Mutating a Minibinder Against a KTSC Domain-Containing Protein

The target is a KTSC domain-containing protein from Roseomonas, possibly one domain of a longer chain. Its site consists of beta strands and adjoining loops, where nonpolar side chains lie among polar and charged ones.

Target sequence: MPQLNSSAIERIEHDPGSSLLAVWFRQESGRQRGPYLFQGVPRMLYEEFARSPSPGSFYNRRIKDRFRIAAWTDDPAGASLPGP

Starting binder, 94 residues: DEDIPLSPKNYIERERFVALFKEAAEENGVAFTSSIRLFAVQMWYVLQAYGYKSSLVKRYVRNFRREDPSLSEKEAERIIRTFARLLREELAAQ

Predicted structure:
Amino acid sequence: MPQLNSSAIERIEHDPGSSLLAVWFRQESGRQRGPYLFQGVPRMLYEEFARSPSPGSFYNRRIKDRFRIAAWTDDPAGASLPGP
Amino acid sequence: DEDIPLSPKNYIERERFVALFKEAAEENGVAFTSSIRLFAVQMWYVLQAYGYKSSLVKRYVRNFRREDPSLSEKEAERIIRTFARLLREELAAQ
Repeated sequence: MPQLNSSAIERIEHDPGSSLLAVWFRQESGRQRGPYLFQGVPRMLYEEFARSPSPGSFYNRRIKDRFRIAAWTDDPAGASLPGP
Repeated sequence: DEDIPLSPKNYIERERFVALFKEAAEENGVAFTSSIRLFAVQMWYVLQAYGYKSSLVKRYVRNFRREDPSLSEKEAERIIRTFARLLREELAAQ
């Protein structure tokens, strides 16, 4: 079941000093996945994301496959992280 | 070099973590550039979730050099290991 994951945003954070966006997903099992780290995300876009009434849709339309993702493939979350 | 658990019980603020990383870079003669700051913030997010694992140092080095290709493997490793020492000292003092 591929996810489930695509629509259930658990938490997001942004570091304005580096423009790094962190996203955590919640699966139907209730298990949290992440953080997934997106580079080069402007603060204004993060603010739009944070106030979106439909975060999963926002992620799919404006974030997914639009920004370079940091790959930390050697930890449990890294094995489960989606590719770019 | 030892694992360092990080969790709500053993927490460090992001800006303090980044400051320790800056000290580690400078102790090893490397200027703290924006690419190195970007890596430090990434590392903070990952380590807050999973802790520092000494068995993964080669992975940390690889990811560090991906963000700053001007660093040699030895330079990146020295920074990472210096950082781990500083982080352990910081958490012990809290």

All structures and binding effects described here are computed predictions, not experimental measurements.

Helix 2 of the binder supplies most of the starting interface. Its L38 and V41 rest on target L20, its F39, M43 and V46 meet target W72, and its Q42 touches both. Binder Y45 lies across the strands, binder R14 and R37 form salt bridges with target D15, and binder E67 pairs with target R68. Each variant is compared with the parent sequence, the best design up to that point.

Predicted binding strength for the K74->A variant is higher than for the parent sequence. Neither lysine nor alanine at this helix 4 position keeps contact with the target. Elsewhere, binder Q42 gains a hydrogen bond to target Q39, so any effect is presumably indirect. The mutation is carried forward.

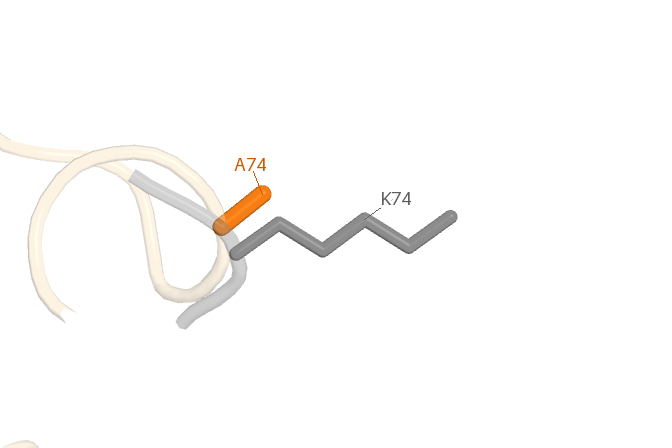
Binder K74->A, with the old side chain gray and the new one orange; target residues, blue in close-ups, are too distant to appear here. Here and below, any dashes link polar atoms that lie close in one sampled model; a bond that most other predictions lack is treated as absent in the text.

The Q42->E variant is assessed, and the computed verdict is beneficial. Glutamate keeps the packing against target L20, L37 and W72 and the hydrogen bond to target Q39, while adding contact with target A70 and a hydrogen bond to W72. A carboxylate of nearly the same shape as the amide is probably a better acceptor for the indole NH. E42 joins the parent sequence.

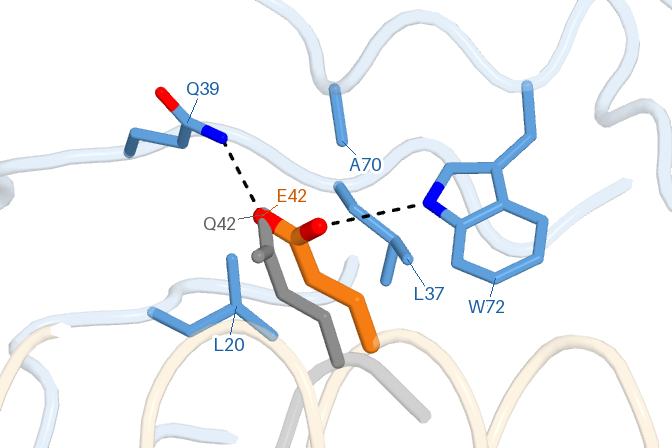
Binder Q42->E with target L20, L37, Q39, A70 and W72.

Here L38->Y and E42->I are examined together. Predicted binding is greatly diminished. The tyrosine adds a hydrogen bond to target Q39, but the isoleucine, although it preserves the packing, cannot replace glutamate's bonds to target Q39 and W72. Binder R37 also loses touch with target G17 and S18. Either mutation could be responsible, and neither is kept.

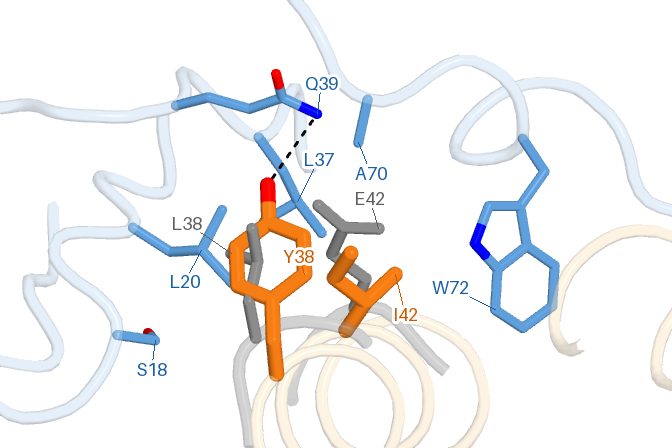
Binder L38->Y and E42->I with target S18, L20, L37, Q39, A70 and W72.

If V41->R and E42->R are introduced, binding is expected to weaken sharply. The variant cannot be placed reliably on the target, so its contacts are unknown. Both original residues lie against target L20, and long, positive side chains may be hard to accommodate there.

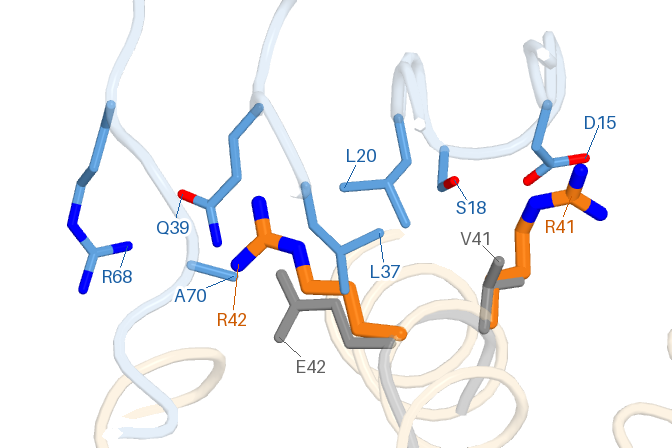
Binder V41->R and E42->R, overlaid on the parent pose, with target D15, L20, L37, Q39 and R68.

By prediction, L38->W is a large loss for binding. The leucine fits against target S18, L20 and Q39, whereas the tryptophan variant has no dependable binding geometry. The indole may simply be too bulky for this spot.

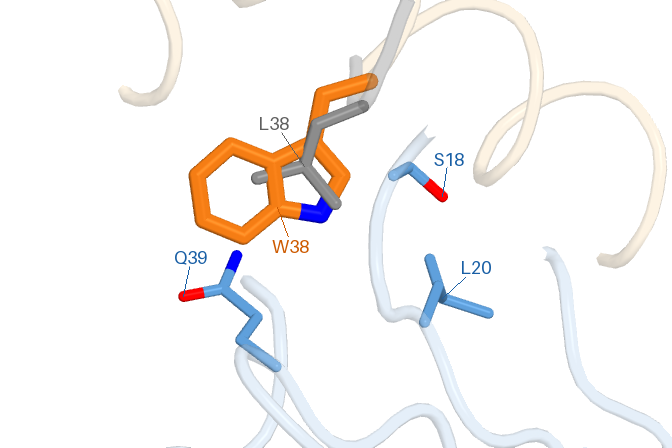
Binder L38->W with target S18, L20 and Q39.

With W44->F in helix 2 and V61->A in helix 3, modelled binding is stronger than for the parent sequence. Neither position holds a target contact before or after. Binder R14 gains a hydrogen bond to the backbone of target H14, and binder Y45 gains packing against target E13, while some packing on target Q39, P35 and P76 disappears. The smaller side chains may let the helices settle differently, though their contributions cannot be separated. Both mutations are carried forward.

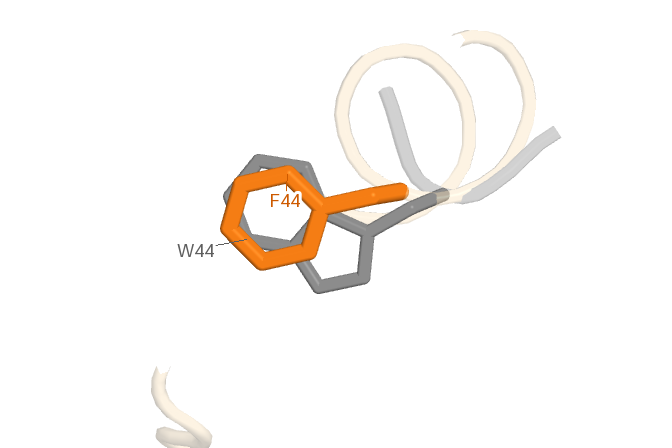
Binder W44->F, with no target residue near enough to draw.

For R62->K, the computed verdict is inconsequential. This helix 3 arginine forms a salt bridge with target D74, whereas lysine makes no lasting contact. The bridge apparently contributes little, as is common for ion pairs exposed to water. The parent sequence keeps R62.

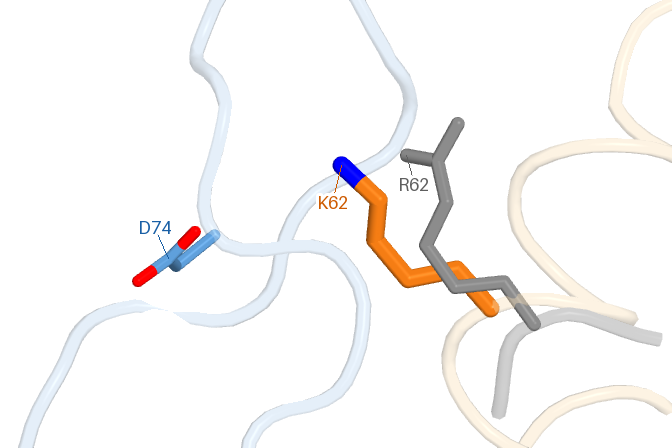
Binder R62->K with target D74.

Here V41->P and M43->F are examined. Modelled binding is much diminished. Phenylalanine still meets target W72, but proline keeps only target D15 and loses valine's contact with target L20. The salt bridge from binder R37 and the backbone hydrogen bond made by binder R14 also vanish. Proline lacks a backbone NH and may distort helix 2, although the phenylalanine could share the blame.

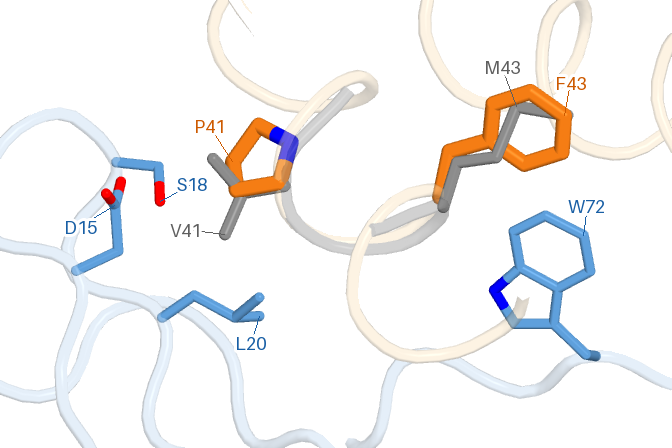
Binder V41->P and M43->F with target D15, S18, L20 and W72.

If R59->K is introduced into helix 3, binding is predicted to stay about the same. Lysine gives up arginine's hydrogen bond to the backbone of target D74, keeps contact with target P76 and adds target D75. This loop seems to accept either basic residue, and the parent sequence is unchanged.

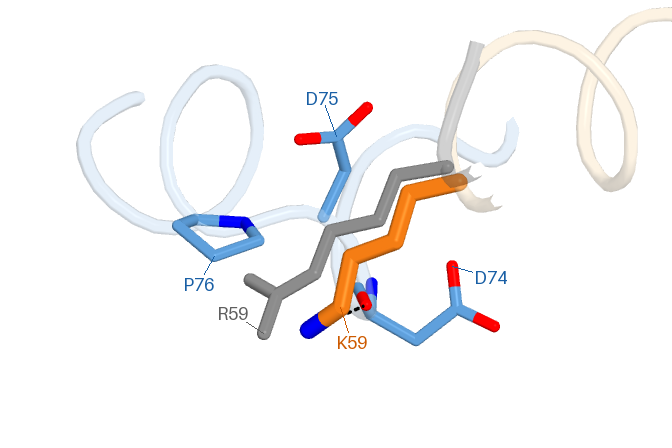
Binder R59->K with target D74, D75 and P76.

Together, M43->D and E67->D amount to a large predicted loss, and no trustworthy pose emerges. In the parent sequence, M43 lies against target W72, while E67 in helix 3 hydrogen-bonds to target Q39 and pairs with target R68. Aspartate may be too polar for the first role, too short for the second, or both.

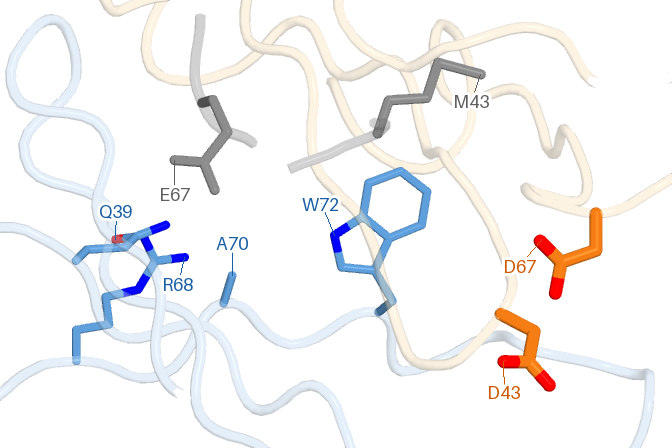
Binder M43->D and E67->D, overlaid on the parent pose, with target Q39, R68, A70 and W72.

Predicted binding strength for the Y45->F variant is far lower than for the parent sequence. Tyrosine covers target L20, A22, W24 and L37 and hydrogen-bonds to target E13. Phenylalanine loses target E13 and W24 and touches target D15 as the whole binder shifts. Since only a hydroxyl is removed, its bond to the carboxylate probably helps hold the ring, and the binder, in place.

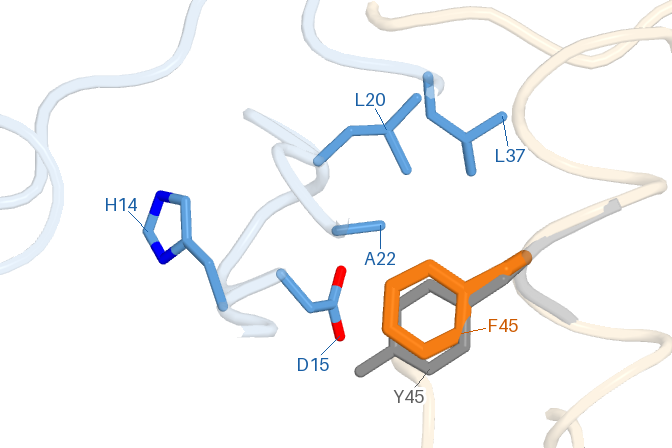
Binder Y45->F, with the parent binder overlaid on the new pose, beside target H14, D15, L20, A22 and L37.

The R66->I variant is assessed, and its predicted effect is negligible. In helix 3, arginine hydrogen-bonds to the backbone of target A71 but sits near the positive target R68. Isoleucine simply leans on A71, so the lost bond and the relieved repulsion may cancel. R66 stays.

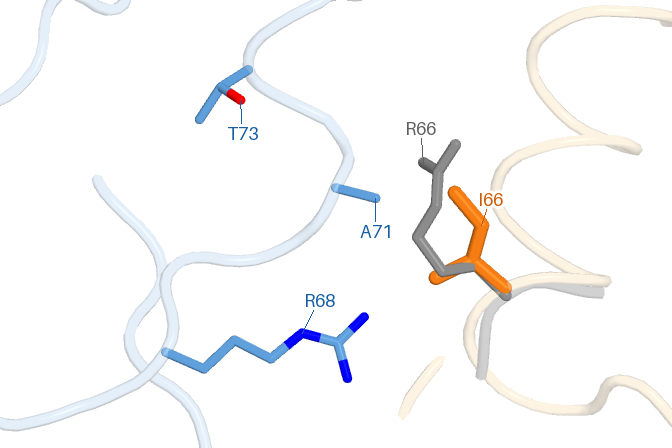
Binder R66->I with target R68, A71 and T73.

Here L38->H is examined. Computed binding is severely diminished. Histidine gains a hydrogen bond to the backbone of target S18 but loses leucine's packing against target L20. Binder R37 also leaves target G17 and S18, and binder E67 loses its bond to target Q39. A new polar contact seems poor compensation for a well-fitting aliphatic side chain.

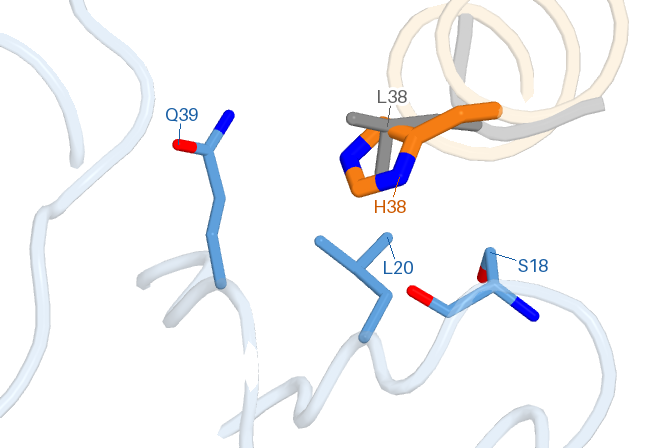
Binder L38->H with target S18, L20 and Q39.

If E42->D is introduced, binding is expected to weaken greatly. No reliable bound arrangement is found. Aspartate retains the charge but is a methylene shorter, which suggests that glutamate's reach is needed to bond with target Q39 and W72 while lying against target L20, L37 and A70.

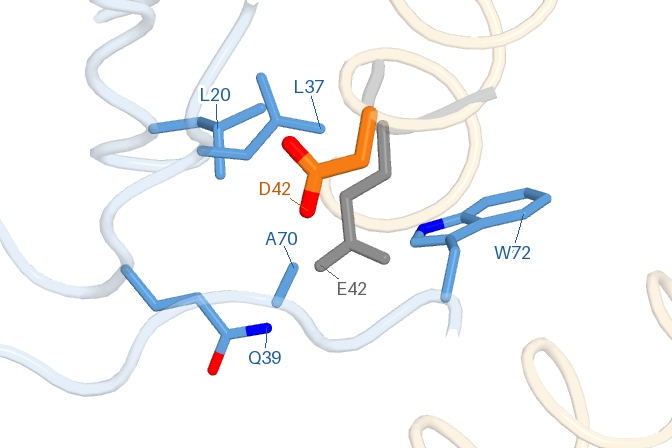
Binder E42->D, overlaid on the parent pose, with target L20, L37, Q39, A70 and W72.

The pair R14->H and Y45->H is a heavy loss for predicted binding. In helix 1, the first histidine still touches target D15 but lacks arginine's salt bridge and backbone hydrogen bond. The second keeps target A22, W24 and L37 but loses target E13 and L20. The missing E13 bond echoes Y45->F, although neither histidine is tested alone.

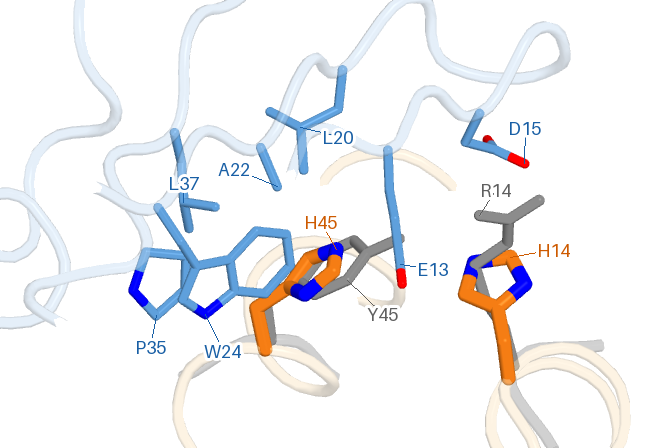
Binder R14->H and Y45->H with target E13, D15, L20, A22, W24 and L37.

Modelled binding strength for the F83->L variant is about level with the parent sequence. Neither side chain at this helix 4 position engages the target steadily. Binder Y50 regains contact with target P76 without evident benefit, and the mutation is not kept.

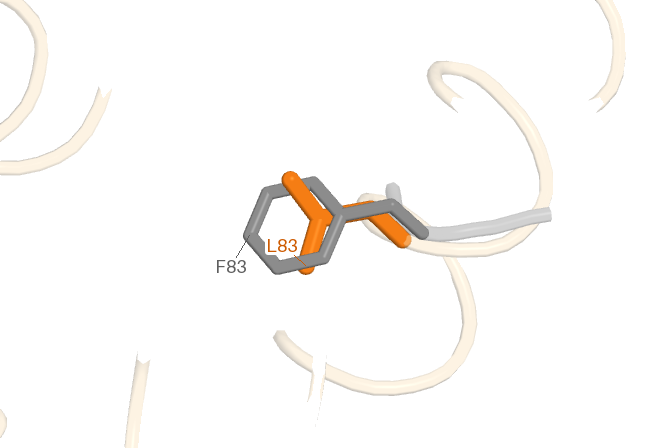
Binder F83->L, with no target residue near enough to draw.

For R14->Y with E42->W, the computed verdict is strongly detrimental, and the binder's placement is uncertain. Tyrosine cannot form arginine's salt bridge with target D15, and tryptophan puts a large ring where glutamate bonds to target Q39 and W72. Either change could explain the result.

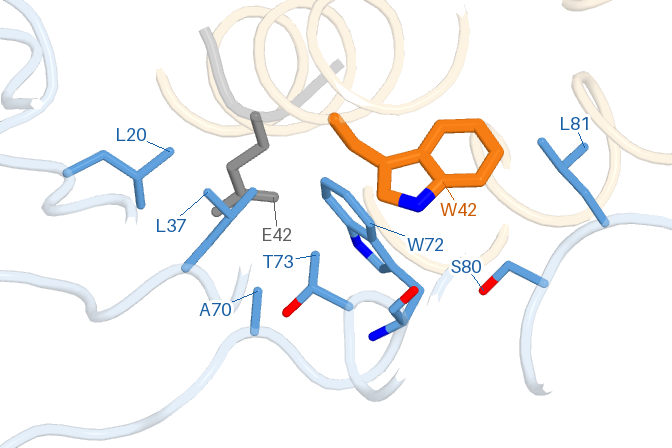
Binder E42->W with target L20, L37, A70, W72, T73, S80 and L81.

The best design overall carries K74->A, Q42->E, W44->F and V61->A, and is predicted to bind far better than the starting binder, with a confidently modelled interface.

Final sequence: DEDIPLSPKNYIERERFVALFKEAAEENGVAFTSSIRLFAVEMFYVLQAYGYKSSLVKRYARNFRREDPSLSEAEAERIIRTFARLLREELAAQ

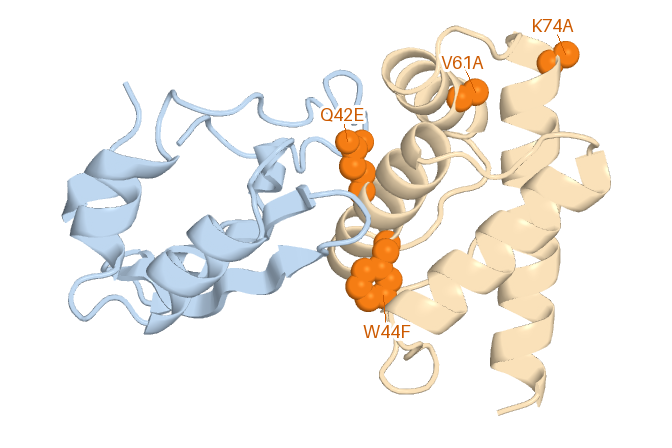
The final complex, with the target pale blue, the binder pale orange and side chains that differ from the start as orange spheres.

Against this target, the predictions favor a helix that covers the nonpolar surface of target L20, L37 and W72 while placing polar groups precisely. Binder position 42 does best with glutamate, which reaches target Q39 and W72, and position 45 with tyrosine, whose hydroxyl meets target E13. Binder position 38 favors leucine. The case for nonpolar binder V41 and M43, and for binder R14 and E67 opposite target D15 and R68, is less certain because these positions change only in paired mutations.

Binder positions 59, 62, 66 and 83 tolerate the substitutions tried, and smaller residues away from the interface, at 74 and jointly at 44 and 61, appear to help indirectly. The predictions disfavor shortening the acid at 42, removing the hydroxyl at 45 and placing rings at 38. The paired mutations also suggest avoiding nonpolar or positive residues at 42, proline or arginine at 41, and aspartate or phenylalanine at 43.